Designing an antibody against FeoA

An arginine stands out on one strand of FeoA from Candidatus Koribacter versatilis, its long, charged side chain set among alanines, glycines and a leucine. That surface, with a nearby loop and helix, is the site for our antibody Fv. All structures and binding changes here come from computation, and none has been observed in an experiment.

Target sequence: MAAKAAARKPGVSLDRVPNHTEIEIVALPNDVEHVKMLGQLGIREEERAHVRAIAPMGGPILLEIGGSAVAIARGVAKRIRVRVV

Starting VH and VL: VH: QVQLVQSGAEVKETGESLNISCKVSGNSFTKSSISWVRQMPGNGLEWMGRIDPGNSKTNYRPSFQGHVTISADKSTSTAYLQWRSLKASDTAMYYCARAQKLYGPGFITDLPFEIWGQGTMVTVSS VL: EIVMTQSPLTLPVTPGAPASISCRSSQSLLNRLRLNALDWYLQKPGQSPQLLIYLASVRASGVPDRFSGSGSGTDFTLKISRVEAEDVGVYYCMQNYNGVDFGQGTRLEIK

Predicted starting complex, target first:
Amino acid sequence: MAAKAAARKPGVSLDRVPNHTEIEIVALPNDVEHVKMLGQLGIREEERAHVRAIAPMGGPILLEIGGSAVAIARGVAKRIRVRVV
Amino acid sequence: QVQLVQSGAEVKETGESLNISCKVSGNSFTKSSISWVRQMPGNGLEWMGRIDPGNSKTNYRPSFQGHVTISADKSTSTAYLQWRSLKASDTAMYYCARAQKLYGPGFITDLPFEIWGQGTMVTVSS
Amino acid sequence: EIVMTQSPLTLPVTPGAPASISCRSSQSLLNRLRLNALDWYLQKPGQSPQLLIYLASVRASGVPDRFSGSGSGTDFTLKISRVEAEDVGVYYCMQNYNGVDFGQGTRLEIK
Repeated sequence: MAAKAAARKPGVSLDRVPNHTEIEIVALPNDVEHVKMLGQLGIREEERAHVRAIAPMGGPILLEIGGSAVAIARGVAKRIRVRVV
Repeated sequence: QVQLVQSGAEVKETGESLNISCKVSGNSFTKSSISWVRQMPGNGLEWMGRIDPGNSKTNYRPSFQGHVTISADKSTSTAYLQWRSLKASDTAMYYCARAQKLYGPGFITDLPFEIWGQGTMVTVSS
Repeated sequence: EIVMTQSPLTLPVTPGAPASISCRSSQSLLNRLRLNALDWYLQKPGQSPQLLIYLASVRASGVPDRFSGSGSGTDFTLKISRVEAEDVGVYYCMQNYNGVDFGQGTRLEIK
């Protein structure tokens, strides 16, 4: 069995990005339901977004995408990989 | 660079009609909610109502329902506040304010008023 | 309608001193997204209102970090850690949970 190439995780998880940061979506959660739901909100790989607000006490992260704001639960945000632009 | 530019000051008499406007620059009009806020001389802020220009739905504070009409024209990116018959108590500063929409799972709401117009002073004499 | 009650209504402050403004709502402002639909605005003399804090605790873009908001449900507080002359004006809390209601305003003055 060929040795598995060391996988580099792209970017950082969305929940670790500071407020007022421009980002690019690099990876989404690996399940079909989340990919579909996020896509309906405009959250797709290679899309640019702006972290607009981070709600305290485990509240959602607000992303600005395409002129609209989207609320993303922290549990989902931990599974979204982004690159700071 | 979204800006809200309101029409100029008005001096009117009781019983006259009036239409004041709020033009939204930029290309976000249909993704916004536009509210009108009254400030009577020496008093605080009072929300009058709002319109969602994308679907033309309005929501009024009950005390203003039937006294004013809020409308929008998508082709000019302009919201309007209209009176059919002004009262002396309509003397006030009127602001328009823009809220961005916030989308969640099965849920849409407004963010706060990030951008305000400069105000339109309306003076109504008896 | 949700009754929004601010205290104090007039707040004289020595320059450099902290200031605190209370806002209470007649019902909870915590919405289905677990966000508090409570915002703070400043109206400086002769100007339009400007947003300071939204969702109870998030500073709006360009607002100095000496402004902070806290609270949840029905009790909310705006704090200014060190009041400056440019902070003079009337502070309003606002709910947008169901319709929109403003508090009565708190006039901050330098003494």

Numbering runs sequentially along each chain. Antibody residues carry the prefix VH or VL, and residues without one belong to the target.

The arginine is R52. At the start it forms a salt bridge with VH E114 and a hydrogen bond with VH Q100. CDR-H3 pairs backbone to backbone with the strand carrying A69 and A71, while VL reaches A53, P60 and A71. Each variant is made from, and compared with, the best design so far, which we call the incumbent.

We begin with VL L33F, in CDR-L1, where the leucine rests against A71. Computed binding goes up, and this variant becomes the incumbent. The phenylalanine only grazes G59 and P60, but its neighbor VL R34 now hydrogen-bonds to the backbone of G58 and lies against G59. The benefit may come from how the loop settles more than from the ring itself.

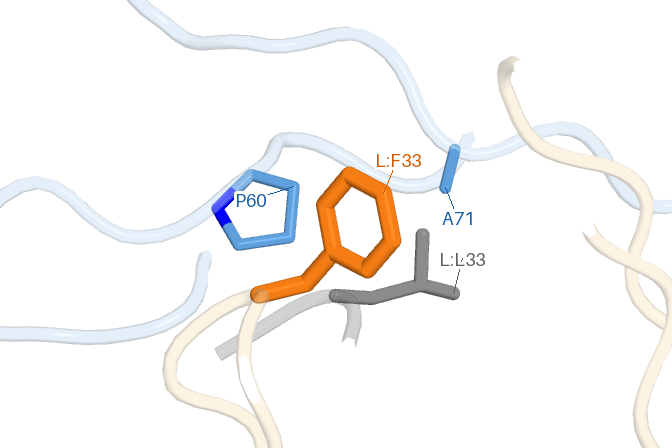
VL L33F near P60 and A71, with the old side chain in gray, the new one in orange and target residues in blue. The close-ups each come from a single predicted structure, whose polar contacts are dashed; the text counts only contacts that most of the models share.

VH L102Y+P105I changes CDR-H3 twice. The leucine nestles against L62, A69, V70 and A71, while the proline just brushes A71. Computed binding goes down sharply, and the incumbent stays. The model cannot place this variant reliably, so there are no new contacts to read. Tyrosine may be too bulky for the leucine's nonpolar patch, though losing the proline could also disturb the loop.

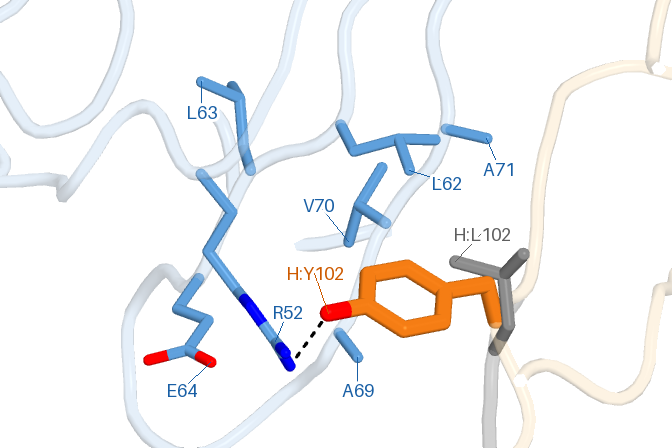
VH L102Y, with R52, L62, E64 and A69 to A71 among the surrounding residues.

VH Q100W replaces a CDR-H3 glutamine that hydrogen-bonds to R52 and the backbone of G67. The result is a steep fall in computed binding, so the edit is discarded. Again no trustworthy pose emerges. A plausible reading is that the large, rigid indole cannot fit where the slender glutamine does.

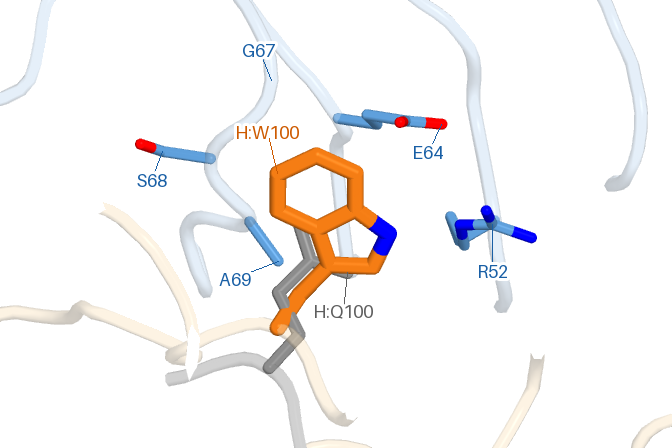
VH Q100W beside R52, E64 and G67 to A69.

VH Q100L+VL R34G edits the same glutamine, along with the CDR-L1 arginine that bonds to the backbone of M57 and G58 and touches G59. Computed binding holds about level, and neither edit is kept. The leucine lies against E64 and A69, the glycine makes no lasting contact, and VH L111 now leans on R52. Nonpolar packing may compensate for the lost hydrogen bonds, which suggests that tryptophan's problem is bulk.

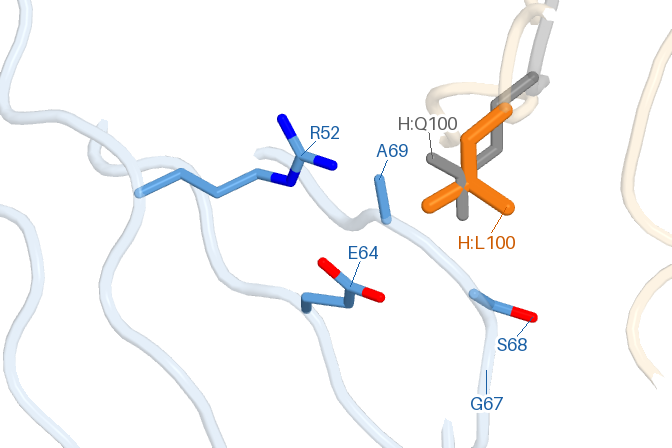
VH Q100L beside R52, E64 and G67 to A69.

VH L111Q alters a CDR-H3 leucine in only light contact with R52, L62 and A69. Down goes computed binding, by a wide margin, and the leucine stays. The variant has no dependable pose. Such faint contacts hardly explain the loss, but the leucine may support its own loop or shelter the nonpolar patch, jobs a polar amide would do poorly.

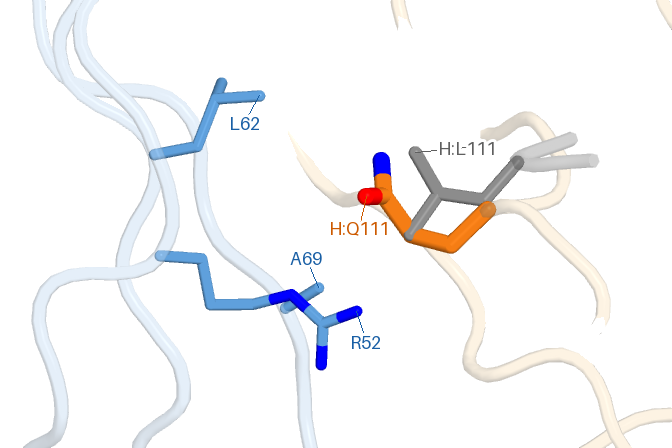
VH L111Q near R52, L62 and A69.

In VH Y103R, the outgoing tyrosine holds A69 and A71 through backbone hydrogen bonds. Computed binding goes up, giving a new incumbent. Arginine preserves that pairing and also reaches the helix, lying along L41 and hydrogen-bonding to the backbone of Q40. It probably suits the spot because its flexible stem can cover a leucine while its tip donates to a carbonyl.

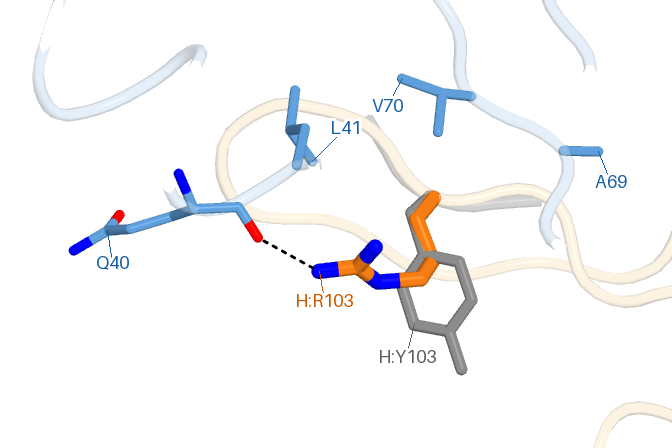
VH Y103R with Q40, L41, A69 and V70.

VH G104A+VL V58I adds a little bulk to each chain. The CDR-H3 glycine skims L41 and A71, and the CDR-L2 valine sits against A53. With the pair, computed binding rises, and both edits are carried forward. Each new residue keeps its predecessor's partners, while VH P105 now settles against L41. Alanine may steady the loop, or isoleucine may cover A53 better; we cannot separate the two.

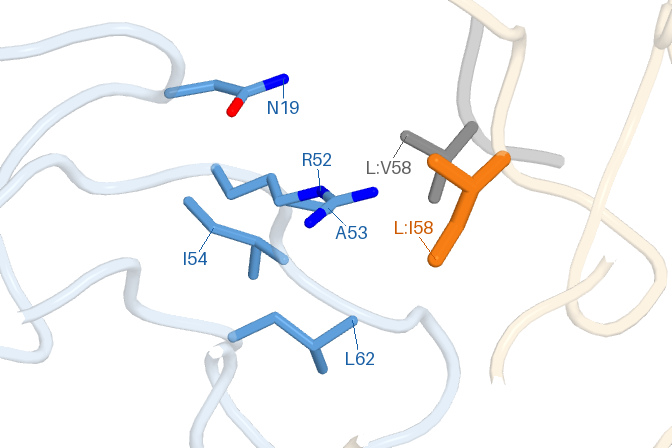
VL V58I near A53, with N19, R52, I54 and L62 also drawn.

VH K57D reverses the charge of a CDR-H2 residue that has no regular contact with the target. Computed binding is essentially unchanged, and the incumbent stands. The aspartate finds no partner either, so this position is probably too remote for its charge to matter.

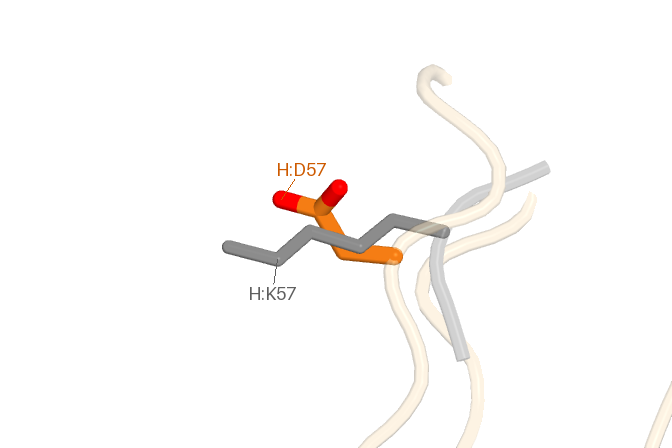
VH K57D, with no target residue close enough to be drawn.

VH P112G+VL F33L replaces a CDR-H3 proline that makes no consistent target contact and restores the original CDR-L1 leucine, removing a ring that by now rests on P60 and A71. Computed binding goes up, and the variant takes over as incumbent. The glycine stays clear of the target and the leucine only brushes P60 and A71, so contacts do not explain the gain. Glycine might let CDR-H3 relax, or the preferred residue at VL 33 may have shifted with the intervening edits.

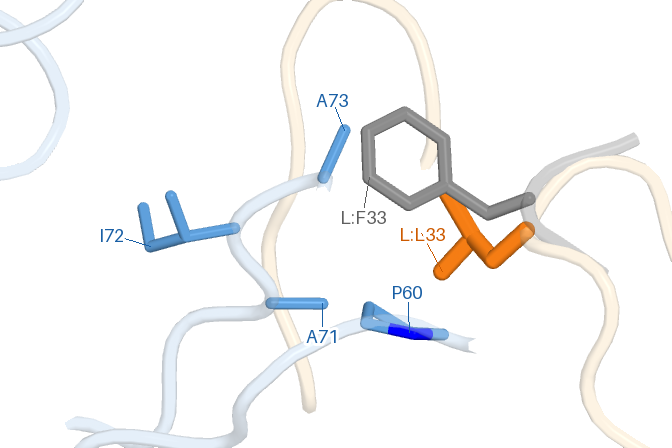
VL F33L near P60 and A71 to A73.

VH L102F+L111V changes the leucine seated on L62 and A69 to A71, and the leucine that lightly meets R52 and A69. A large drop in computed binding follows, and both leucines are retained. The phenylalanine touches R52, L62, A69 and V70 but not A71, the valine grazes R52 and L62, and VH Q100 loses a hydrogen bond to E64. The ring may crowd its neighbors, although shortening VH L111 could also contribute.

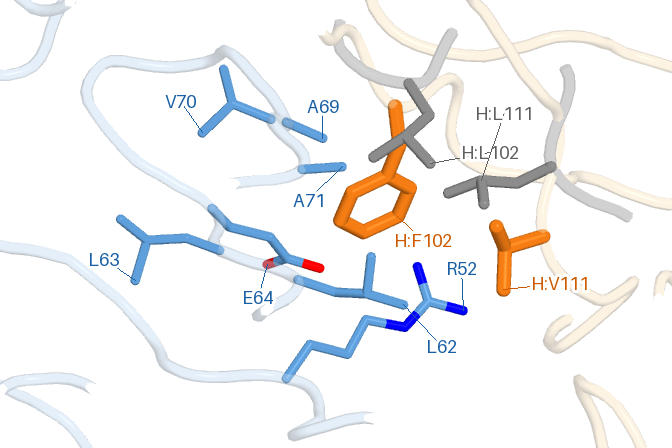
VH L102F+L111V with R52, L62 to E64 and A69 to A71.

VH L102Y+P105M tries tyrosine on the same patch, while replacing a proline that now lies against M37 and L41. Computed binding goes far down, leaving the incumbent in place. Methionine keeps those helix contacts and adds L38, whereas tyrosine meets L62, A69 and A71 but loses V70. Suspicion falls on the ring, though neither edit is tested alone.

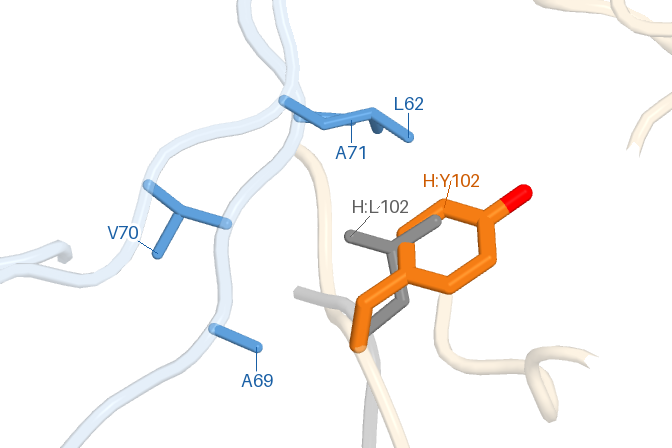
VH L102Y facing L62, A69, V70 and A71.

VH E114D shortens the CDR-H3 glutamate that forms the salt bridge with R52. Computed binding scarcely moves, and the edit is not adopted. The aspartate has no stable target contact, so the bridge is gone at little cost. An ion pair open to water often contributes modestly, which may be the case here.

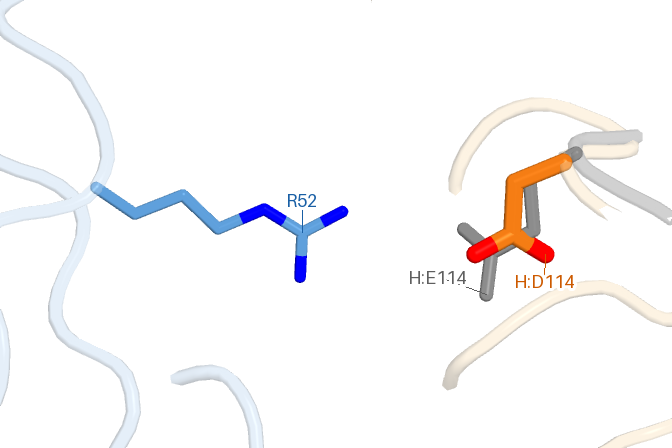
VH E114D and R52.

VH E114K+VL I58Y turns that glutamate positive and puts a ring in place of the isoleucine on A53. Here computed binding goes down heavily, and the pair is set aside. Lysine makes no sustained contact, while tyrosine spreads over A53, I54 and A55 and hydrogen-bonds to the A55 backbone. Since aspartate loses the bridge harmlessly, likelier causes are repulsion between lysine and R52, or a tyrosine that displaces the antibody.

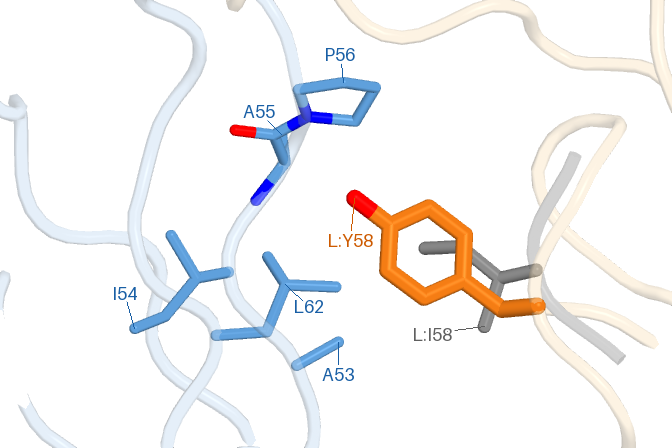
VL I58Y alongside A53 to P56 and L62.

VH L102F+VL L35Y exchanges two leucines for aromatics, one on the patch from L62 to A71 and one in CDR-L1 against P60. The variant's computed binding is much lower, so the incumbent continues. Phenylalanine loses V70, and tyrosine touches A55 and P60 and bonds to the P60 backbone. VH K101 gains backbone pairing with A69, but VH R103 leaves L41. A ring at VH 102 may be shifting CDR-H3, though the tyrosine could share the blame.

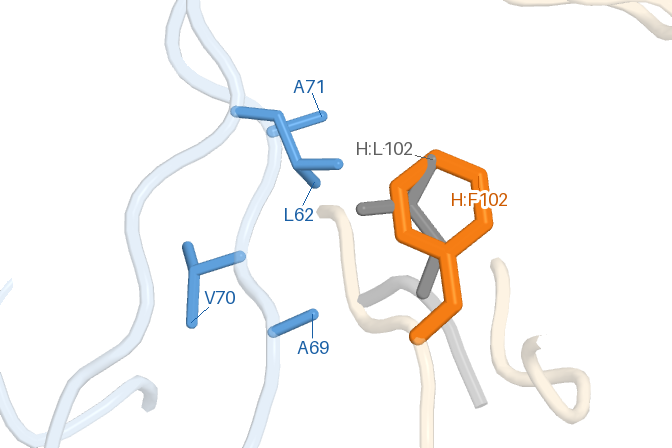
VH L102F against L62, A69, V70 and A71.

VL R34K keeps the charge of the arginine that hydrogen-bonds to the backbone of M57 and G58. Computed binding stays about the same, and the arginine remains. Lysine merely skirts G58 and G59. Together with the earlier glycine variant, this suggests that these loop hydrogen bonds are dispensable.

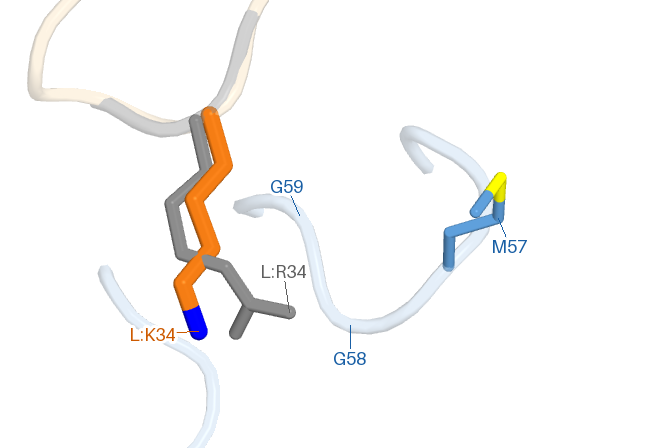
VL R34K next to M57, G58 and G59.

VH P105F+VL L55Y replaces the proline on M37 and L41 and a CDR-L2 leucine in slight contact with L62. There is no appreciable change in computed binding, and neither edit goes forward. Phenylalanine retains only M37, tyrosine makes no persistent contact, and framework residue VL Y54 loses a hydrogen bond to R52. Unless the edits offset each other, VH 105 has room for a ring, which points further toward VH 102 in the earlier losses.

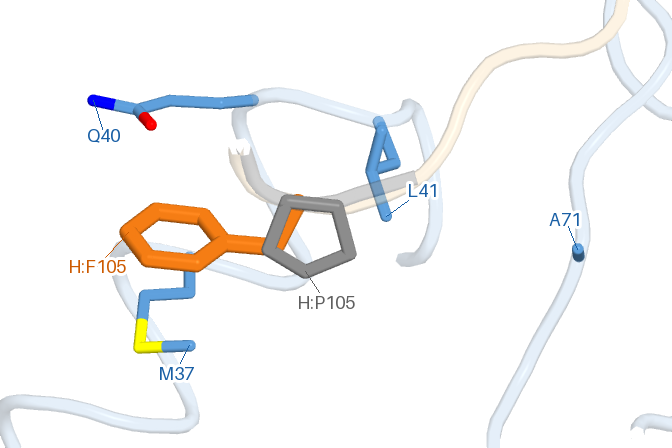
VH P105F near M37, Q40, L41 and A71.

VH L102I+R103N changes the leucine on L62 and A69 to A71, and the arginine that covers L41 while pairing with A69 and A71. Computed binding goes down a long way, and the variant is dropped. Isoleucine touches only A71, asparagine keeps only the backbone link to A69, and VL Y54 again loses R52. Isoleucine branches closer to the backbone and may fit poorly, while asparagine looks too short to reach the helix.

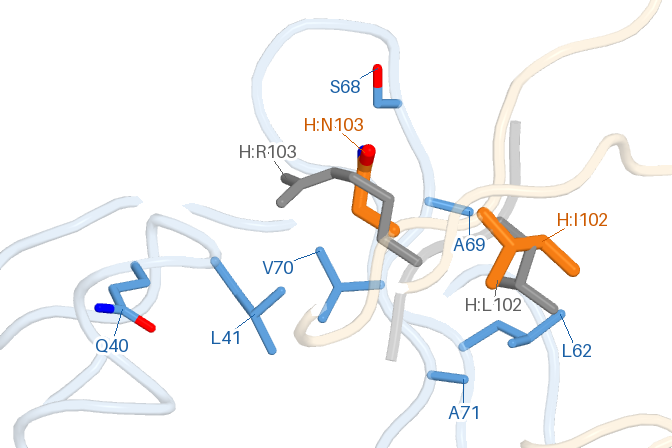
VH L102I+R103N with Q40, L41, L62 and S68 to A71.

The best design overall is the incumbent formed by VH P112G+VL F33L. Relative to the start it carries VH Y103R+G104A+P112G and VL V58I, with VL 33 back to leucine. Its computed binding is far higher than the starting design's, and its interface is predicted with confidence.

Final VH and VL: VH: QVQLVQSGAEVKETGESLNISCKVSGNSFTKSSISWVRQMPGNGLEWMGRIDPGNSKTNYRPSFQGHVTISADKSTSTAYLQWRSLKASDTAMYYCARAQKLRAPGFITDLGFEIWGQGTMVTVSS VL: EIVMTQSPLTLPVTPGAPASISCRSSQSLLNRLRLNALDWYLQKPGQSPQLLIYLASIRASGVPDRFSGSGSGTDFTLKISRVEAEDVGVYYCMQNYNGVDFGQGTRLEIK

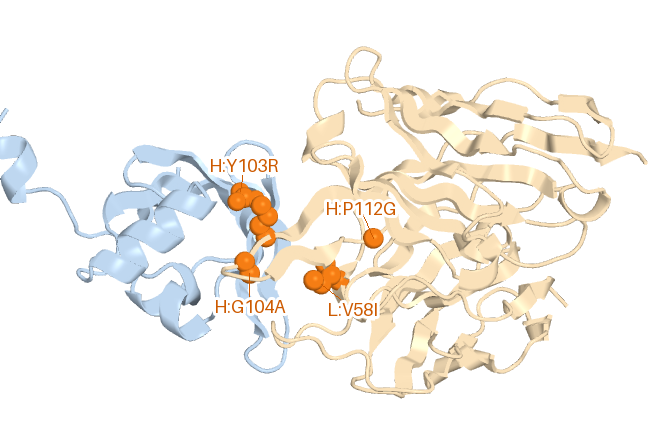
The final complex, with the target in pale blue, the antibody in pale orange and side chains that differ from the start as orange spheres.

For this target, the predictions favor a CDR-H3 that pairs with the backbone of A69 and A71 and sets a leucine, VH L102, on L62 and A69 to A71. Every variant replacing that leucine loses much computed binding, though always alongside another edit. Next to it they favor arginine at VH 103, long enough to reach L41, with VH P105 against M37 and L41. Leucine is preferred at VH 111, and a modest side chain such as glutamine at VH 100, facing R52 and E64. On VL, the favored design uses aliphatic residues, VL I58 on A53 and VL L35 on P60.

The salt bridge to R52 and the hydrogen bonds to the M57 and G58 backbone appear negotiable. The predictions argue against tryptophan at VH 100 and glutamine at VH 111 and, less directly, against rings or isoleucine at VH 102. They also disfavor lysine at VH 114 combined with tyrosine at VL 58. Throughout, a close fit along the target strand seems to matter more than extra contacts around it.